# Substitutions in a nanobody against a Myxococcus SseB domain protein

The target was an SseB protein N-terminal domain-containing protein from Myxococcus.

Target sequence: MSGDAPKKEAAETIVDRLKRVESVLPPEGQAYHVLEAQNDAGERAGLWMTGPKGGIPVFQSREAATEALRFVPSPQALGYDAAAVRWAVHSLSSDEFRNLFLNPGLTLFVVHSMNDSGIEAQPL

Starting nanobody sequence: QLQLVESGGGLVQAGGSMRLSCAASGTVVIDETGWHRQAPGKQRELVAKIEGDSTYYDDSVKGRFTISRDNTKNTVYLQMNSLKVEDTAVYYCAAFVQDGSFRFYWGQGTQVTVSS

Predicted structure:
Amino acid sequence: MSGDAPKKEAAETIVDRLKRVESVLPPEGQAYHVLEAQNDAGERAGLWMTGPKGGIPVFQSREAATEALRFVPSPQALGYDAAAVRWAVHSLSSDEFRNLFLNPGLTLFVVHSMNDSGIEAQPL
Amino acid sequence: QLQLVESGGGLVQAGGSMRLSCAASGTVVIDETGWHRQAPGKQRELVAKIEGDSTYYDDSVKGRFTISRDNTKNTVYLQMNSLKVEDTAVYYCAAFVQDGSFRFYWGQGTQVTVSS
Repeated sequence: MSGDAPKKEAAETIVDRLKRVESVLPPEGQAYHVLEAQNDAGERAGLWMTGPKGGIPVFQSREAATEALRFVPSPQALGYDAAAVRWAVHSLSSDEFRNLFLNPGLTLFVVHSMNDSGIEAQPL
Repeated sequence: QLQLVESGGGLVQAGGSMRLSCAASGTVVIDETGWHRQAPGKQRELVAKIEGDSTYYDDSVKGRFTISRDNTKNTVYLQMNSLKVEDTAVYYCAAFVQDGSFRFYWGQGTQVTVSS
């Protein structure tokens, strides 16, 4: 593929995301939560659980994110570096949220349901 | 909606072989299918996954297990050879669908018991 990317799924530009970032922030006093890799010492690896097409599930509560830990494969099983040994729940700061949301190669998906049959999420 | 039904589990002697099947019902195109397992008292772990022509295997099963897909039947298989007692677990099929939404599904599981 050379030149512009195909328009499949109408990928947003960074300008498009800048126009709406303020409207998708969590309410004041709340945060979105992600699954972040940690090393053996419990230090953050700066790696978020990401699906094969660059989708990042985000959770509306720490409880939901914690429950998801029971289902997800380890970071090593997903091909992350050997130093990434487990997932942990990380609550995104406003700056972290903006950085992830403004990255046009990624899509944040808000998890709306989780049960014995699976997880479903919609894009921000 | 997507429903996943695992089959093919049971009791087998160590060194034996077994084939698991994961049939998907529904109209959605599945982007990635994988097999996970959970042994008693252990966390669920990814065993193998397939996305298009690319495959992944956990180191503990490489060379012994093979994941494959039959697109005409919307079914994914896990061929398990040279089975060991430590392969004993409930095996779950899981599927990822991203078609404007992020959806991850799993079945109810099938028991595999390897006797020594």

None of these binders was made or assayed; all structures and binding effects are computed predictions.

## Candidate 1: Gln98→Trp

The first substitution put a large aromatic ring at position 98 in the binder's CDR3 loop (numbering is sequential along each chain). Gln98 had no assignable contacts, because the starting design could not be placed reliably on the target. The verdict on Gln98→Trp was a probable loss in predicted affinity. The placement remained uncertain, offering no explanation, and the starting design stayed the incumbent, the best design so far.

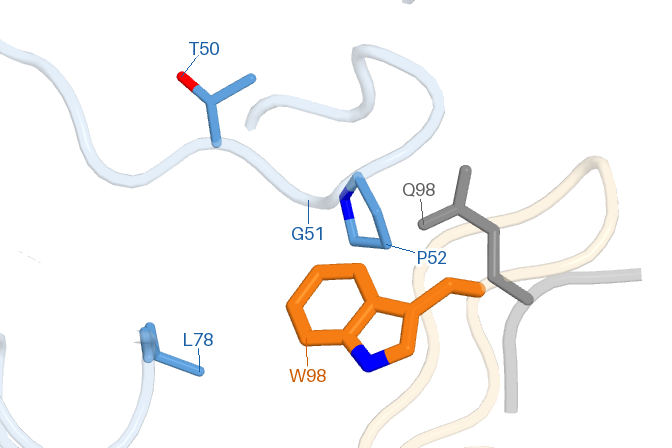
Gln98→Trp near target Thr50, Gly51, Pro52 and Leu78, with the old binder laid onto the new pose, the old side chain gray, the new one orange and target residues blue. Throughout, dashed lines are the polar contacts of just the one model drawn; the description keeps to bonds found in a majority of the models.

## Candidate 2: Gln98→Trp, Phe102→Asn and Phe104→Val

This candidate repeated the tryptophan and replaced two CDR3 phenylalanines, whose contacts were also unknown, with smaller residues. After these substitutions, the binder was predicted to hold the target more loosely than the incumbent did. No dependable binding mode emerged, and the loss could not be assigned to one change.

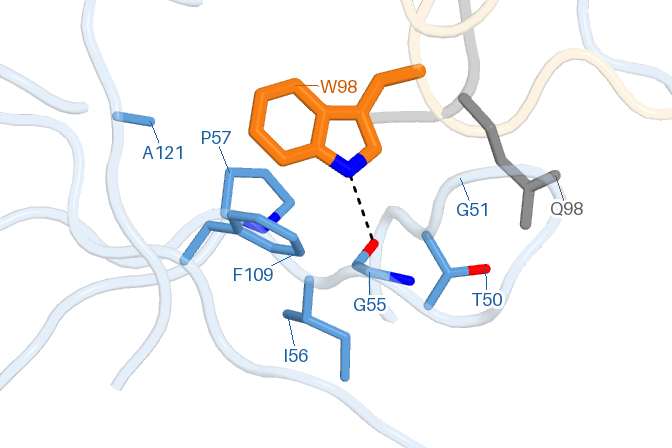
Gln98→Trp near target Thr50, Gly55, Pro57 and Phe109, with the old binder laid onto the new pose.

## Candidate 3: Gln98→Glu, Phe102→Val and Tyr105→His

Three CDR3 residues without established partners became an acid, a short branched hydrophobe and a histidine. According to the structural model, the combination left binding essentially unaffected. The binder's position was still unresolved, and the incumbent was kept.

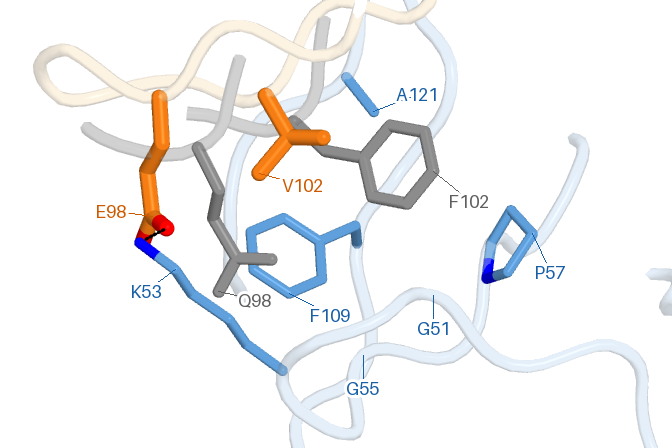
Phe102→Val and Gln98→Glu with target Lys53, Gly55, Pro57 and Phe109.

## Candidate 4: Phe102→Met

Binder Phe102, still without defined contacts, exchanged its rigid ring for a flexible hydrophobic chain. The predicted effect on binding was strongly positive.

The complex now had a well-defined pose. Met102 lay against target Gly55, Pro57 and Phe109, and its backbone hydrogen-bonded to that of target Ala121. An unbranched side chain can probably adapt to this nonpolar patch in a way that a ring cannot. This candidate became the incumbent.

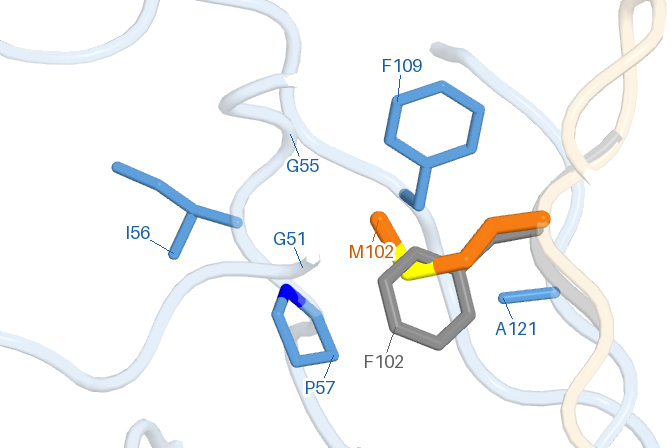
Phe102→Met with target Gly55, Pro57, Phe109 and Ala121.

## Candidate 5: Asp31→Glu

Asp31 in CDR1 packed against target Lys53 and formed a salt bridge with it. The Asp31→Glu variant, modelled in complex with the target, was seemingly a weaker binder.

Glu31 kept the salt bridge but lost the packing, and a new hydrogen bond from binder Tyr105 to target Glu120 did not compensate. Since the charge was unchanged, the shorter acid probably fitted the lysine better.

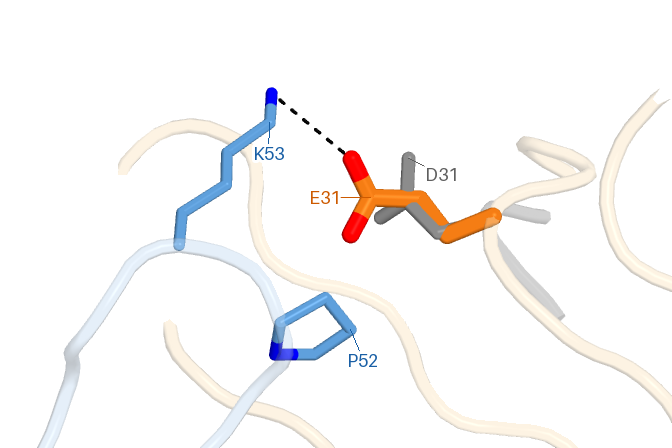
Asp31→Glu near target Pro52 and Lys53, with the old binder laid onto the new pose.

## Candidate 6: Asp31→Trp, Gly100→Leu and Ser101→Thr

All three binder residues were enlarged. Asp31 had paired with target Lys53, while Gly100 and Ser101 in CDR3 grazed target Phe109 and Pro123, the serine also brushing Ala121 and Gln122. The computed result pointed to a large loss in affinity.

The binder no longer had a reliable pose. Removing the salt bridge and crowding the loop were both plausible causes, but this candidate could not separate them.

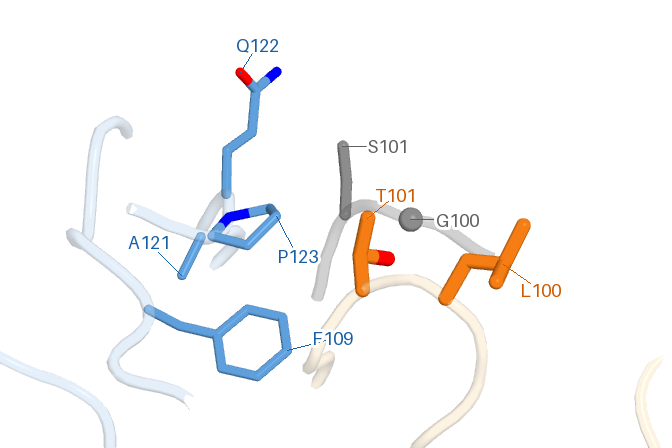
Ser101→Thr and Gly100→Leu with target Phe109, Ala121, Gln122 and Pro123.

## Candidate 7: Thr33→Met

Thr33 in CDR1 made no persistent contact with the target. After Thr33→Met, the binder was expected to hold on more tightly than the incumbent.

Met33 had no lasting contact either, although binder Tyr105 gained a hydrogen bond to target Glu120. That bond had also appeared with Asp31→Glu, so it was an incomplete explanation; an indirect effect on loop conformation was possible. Met33 was carried forward alongside Met102.

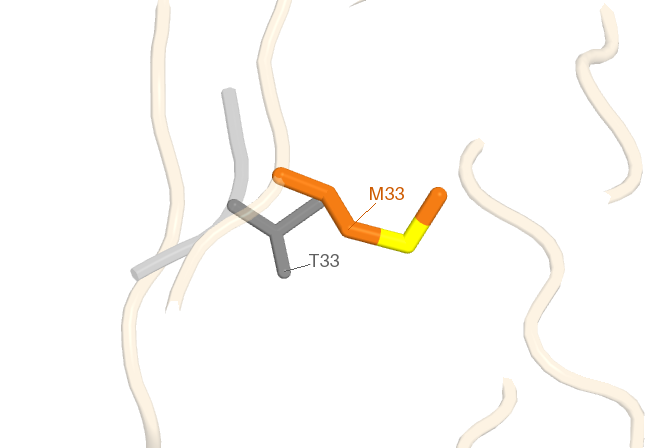
Thr33→Met, with no target residue close enough to be drawn.

## Candidate 8: Phe96→Trp, Ser101→Leu and Arg103→Lys

In CDR3, Phe96 rested on target Pro52 and Lys53, Ser101 skimmed target Phe109 and Ala121 through Pro123, and Arg103 lay against target Glu120. In the structural model, the three substitutions sharply decreased binding.

Trp96 kept only Pro52, Leu101 packed against target Gln122, and Lys103 retained Glu120. Binder Met102 traded packing on target Gly55 for Ala121, and binder Phe104 lost target Pro52. The added bulk may have displaced CDR3.

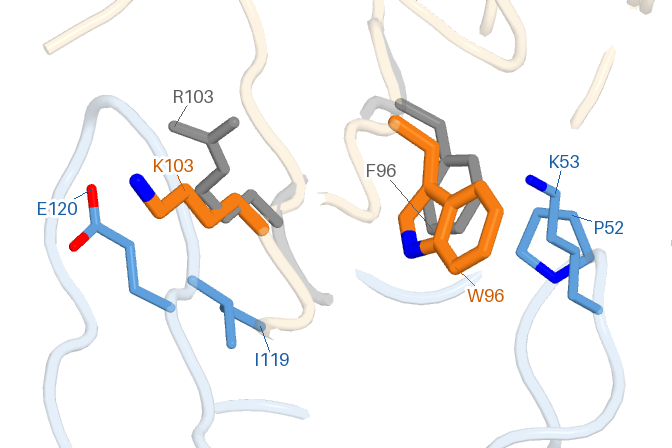
Phe96→Trp and Arg103→Lys with target Pro52, Lys53, Ile119 and Glu120.

## Candidate 9: Glu51→Ser, Ser101→Leu and Arg103→Lys

Binder Glu51, in CDR2, only brushed target Lys53; Ser101 made its light contacts around target Gln122, and Arg103 met target Glu120. The computed effect of replacing all three was strongly negative.

Ser51 had no stable partner, while Leu101 and Lys103 again packed against Gln122 and Glu120. Suspicion fell on the two substitutions shared with the preceding candidate, though neither had been isolated.

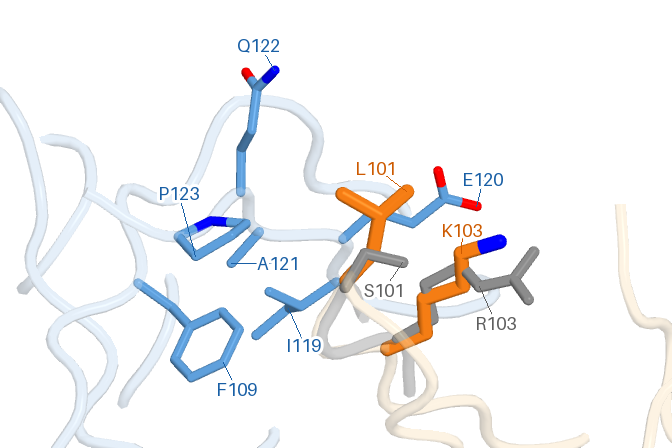
Ser101→Leu and Arg103→Lys with target Phe109 and Ile119 through Pro123.

## Candidate 10: Phe96→Trp

Here only binder Phe96, which contacted target Pro52 and Lys53, was enlarged. Modelled with the target, the variant appeared to be a weaker binder.

Trp96 lay against target Gly51 and Pro52, and the pose shifted. Binder Gln98 and Phe104 gained contacts, but binder Glu32, Arg44 and Leu46 lost their packing against target Pro52, Phe71 and Pro73, respectively. The larger ring apparently fitted only at the expense of CDR1 and framework contacts.

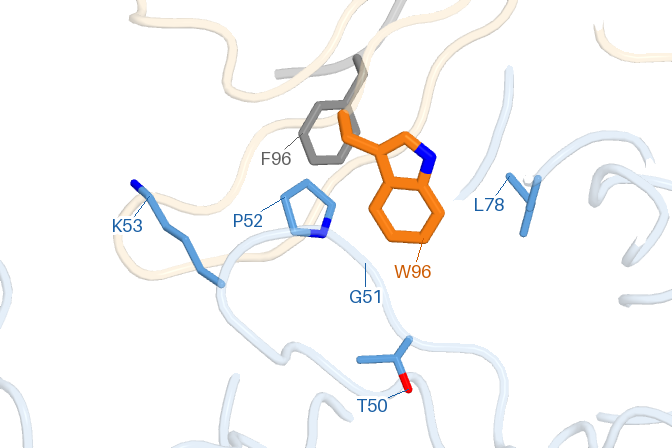
Phe96→Trp with target Thr50, Gly51, Pro52, Lys53 and Leu78.

## Candidate 11: Gln98→Tyr, Met102→Ser and Phe104→Gln

Binder Gln98 packed against target Lys53, and Met102 covered the target's Gly55, Pro57 and Phe109. Binder Phe104 touched target Pro52 and shared a backbone hydrogen bond with target Ile119. The prediction for replacing them was a steep fall in affinity.

No trustworthy pose remained. Turning two hydrophobic residues polar probably removed central packing, although the tyrosine could also have contributed.

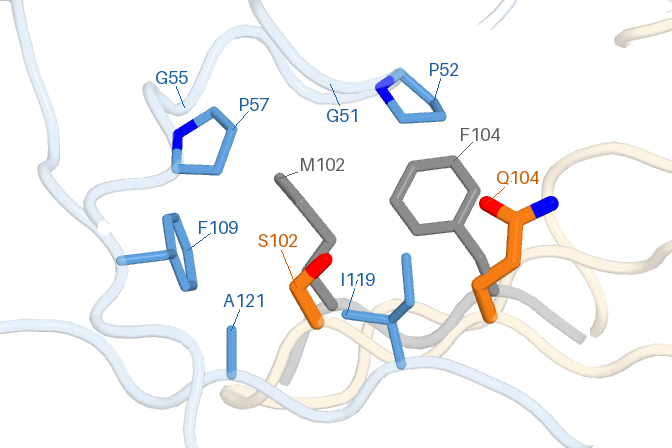
Met102→Ser and Phe104→Gln with target Pro52, Gly55, Pro57, Phe109 and Ile119.

## Candidate 12: Ser101→Leu

Binder Ser101, lightly touching target Phe109 and Ala121 through Pro123, was now changed alone. After Ser101→Leu, the modelled binder held the target more loosely than the incumbent did.

Leu101 packed against target Gln122, and binder Gln98 gained a hydrogen bond to the backbone of target Gly54. However, binder Phe96 lost target Lys53, and binder Phe104 lost target Pro52. Leucine seemed to disturb aromatic packing along the loop, and probably contributed to the losses in candidates 8 and 9.

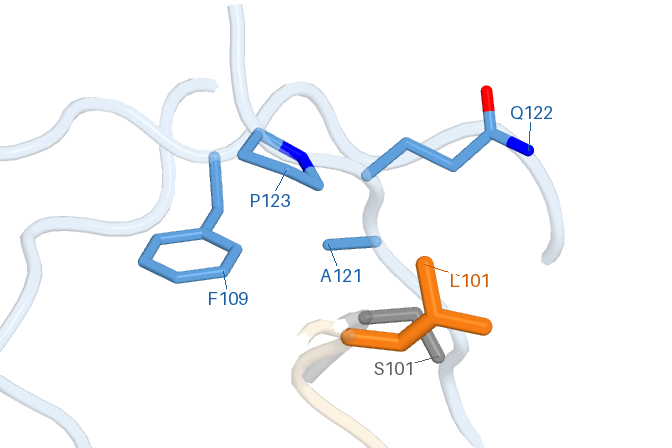
Ser101→Leu with target Phe109, Ala121, Gln122 and Pro123.

## Candidate 13: Val29→Ser

Val29 in CDR1, which had no consistent target contact, became small and polar. According to the model, this left binding about the same. Ser29 also lacked a partner, which probably explained the tolerance. The incumbent kept its valine.

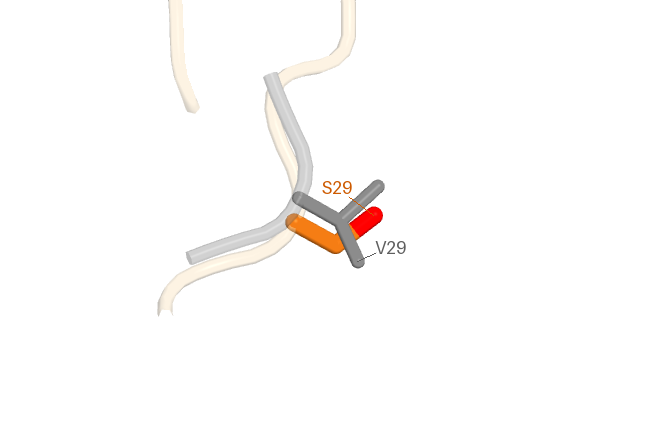
Val29→Ser, with no target residue near enough to be shown.

## Candidate 14: Glu51→Ser, Val97→Ile and Arg103→Lys

In the binder, Glu51 grazed target Lys53, Val97 had no regular partner, and Arg103 rested against target Glu120. The predicted effect of the three substitutions was positive.

Neither Ser51 nor Ile97 engaged the target steadily. Lys103 kept a positive side chain against Glu120, and binder Tyr105 now packed against that glutamate too, perhaps through a small adjustment of CDR3. No single substitution could be credited, but the comparison further implicated Leu101 in candidate 9. All three entered the incumbent.

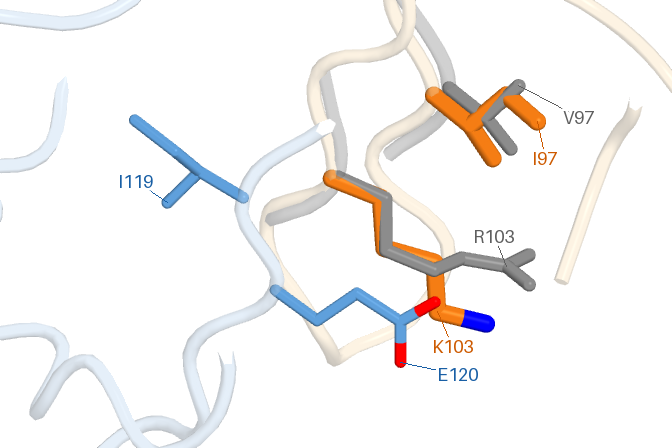
Arg103→Lys and Val97→Ile with target Ile119 and Glu120.

## Candidate 15: Phe104→Ile

In the new incumbent, Phe104 packed against target Pro52 and Ile119 and formed a backbone hydrogen bond with the latter. The modelled Phe104→Ile variant seemed to bind more weakly.

Ile104 preserved the hydrogen bond but neither packing contact, and binder Tyr105 lost its packing on target Glu120. A new backbone hydrogen bond between binder Gln98 and target Lys53 did not offset this. Isoleucine probably lacked the reach and flat surface of the ring.

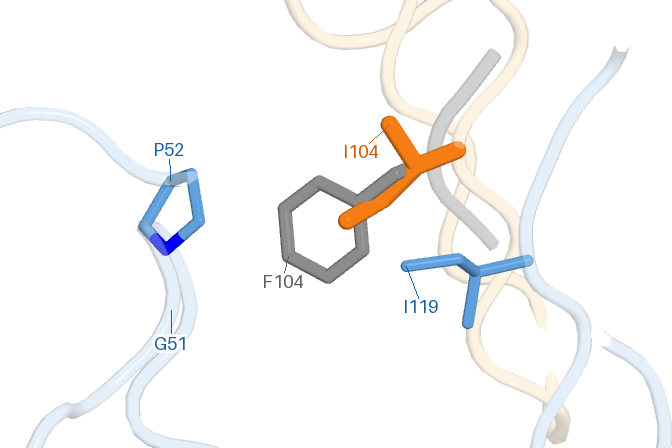
Phe104→Ile with target Gly51, Pro52 and Ile119.

## Candidate 16: Gly100→Ser

Binder Gly100 made only glancing contact with target Phe109 and Pro123. The computed verdict on Gly100→Ser was a probable loss in affinity.

Ser100 brushed the same residues and target Gln122, so the contacts did not explain the result. The loop may need a backbone conformation that glycine adopts most easily.

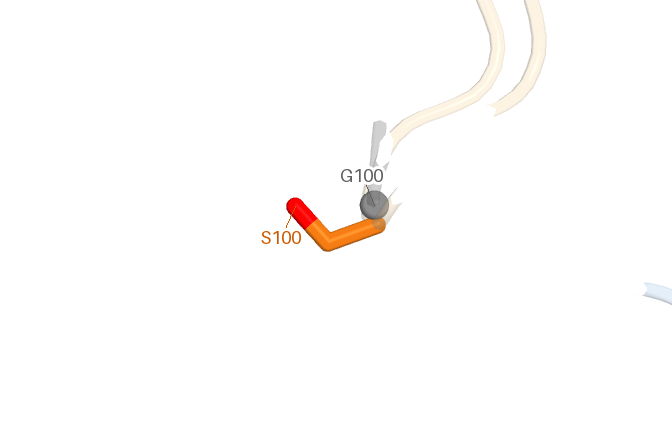
Gly100→Ser, with no target residue close enough to be drawn.

## Candidate 17: Gly100→Ile

The same glycine, at the edge of target Phe109 and Pro123, received a branched hydrophobic side chain. After Gly100→Ile, the binder was predicted to hold on far more loosely than the incumbent.

Ile100 still only skimmed those residues. Binder Gln98 gained a backbone hydrogen bond to target Lys53, while framework His36 lost target Pro73. Isoleucine restricts the backbone more than serine does, so the larger loss was consistent with a conformational role for glycine.

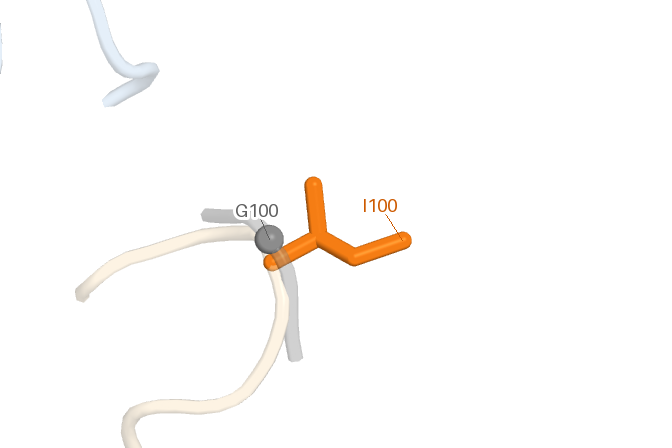
Gly100→Ile, with no target residue near enough to be shown.

## The resulting design

The best design was candidate 14, carrying Thr33→Met, Glu51→Ser, Val97→Ile, Phe102→Met and Arg103→Lys. It had a confidently modelled interface and was predicted to bind far better than the starting nanobody.

Final sequence: QLQLVESGGGLVQAGGSMRLSCAASGTVVIDEMGWHRQAPGKQRELVAKISGDSTYYDDSVKGRFTISRDNTKNTVYLQMNSLKVEDTAVYYCAAFIQDGSMKFYWGQGTQVTVSS

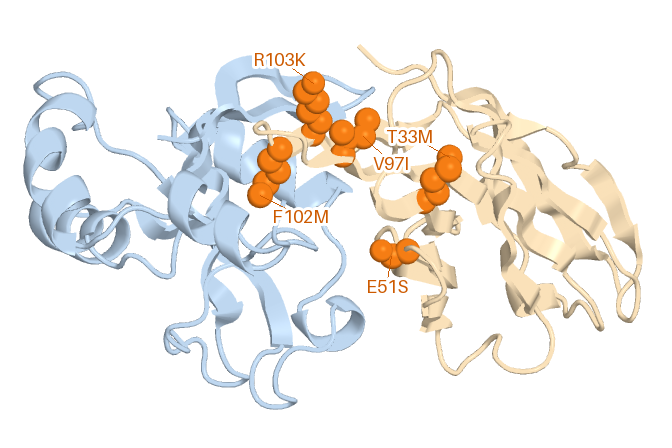
The whole final complex, with the target pale blue, the binder pale orange and side chains that differ from the start as orange spheres.

## What the predictions favored

The predictions favored a binder whose backbone paired with the target's, through hydrogen bonds from Met102, Phe104 and framework Trp106 to target Ala121, Ile119 and Ser117, respectively. The preferred side chains were a flexible methionine at 102, against target Gly55, Pro57 and Phe109, and an aromatic ring at 104, against target Pro52 and Ile119. Binder Lys103 and Tyr105 engaged target Glu120, and the small, polar Ser101 hydrogen-bonded to target Gln122.

The target's Pro52 and Lys53 were held by binder Asp31, Glu32, Phe96 and Gln98, with the shorter acid preferred at 31 and phenylalanine over tryptophan at 96. Framework His36, Arg44, Leu46 and Trp106, which were never varied, covered target Phe71 and Pro73. Binder Met33 appeared to help indirectly.

The predictions argued against replacing binder Gly100, putting bulky leucine at 101, enlarging the ring at 96, or stripping the nonpolar packing from 102 and 104. A new local contact was a poor trade when it loosened packing elsewhere in the modelled interface.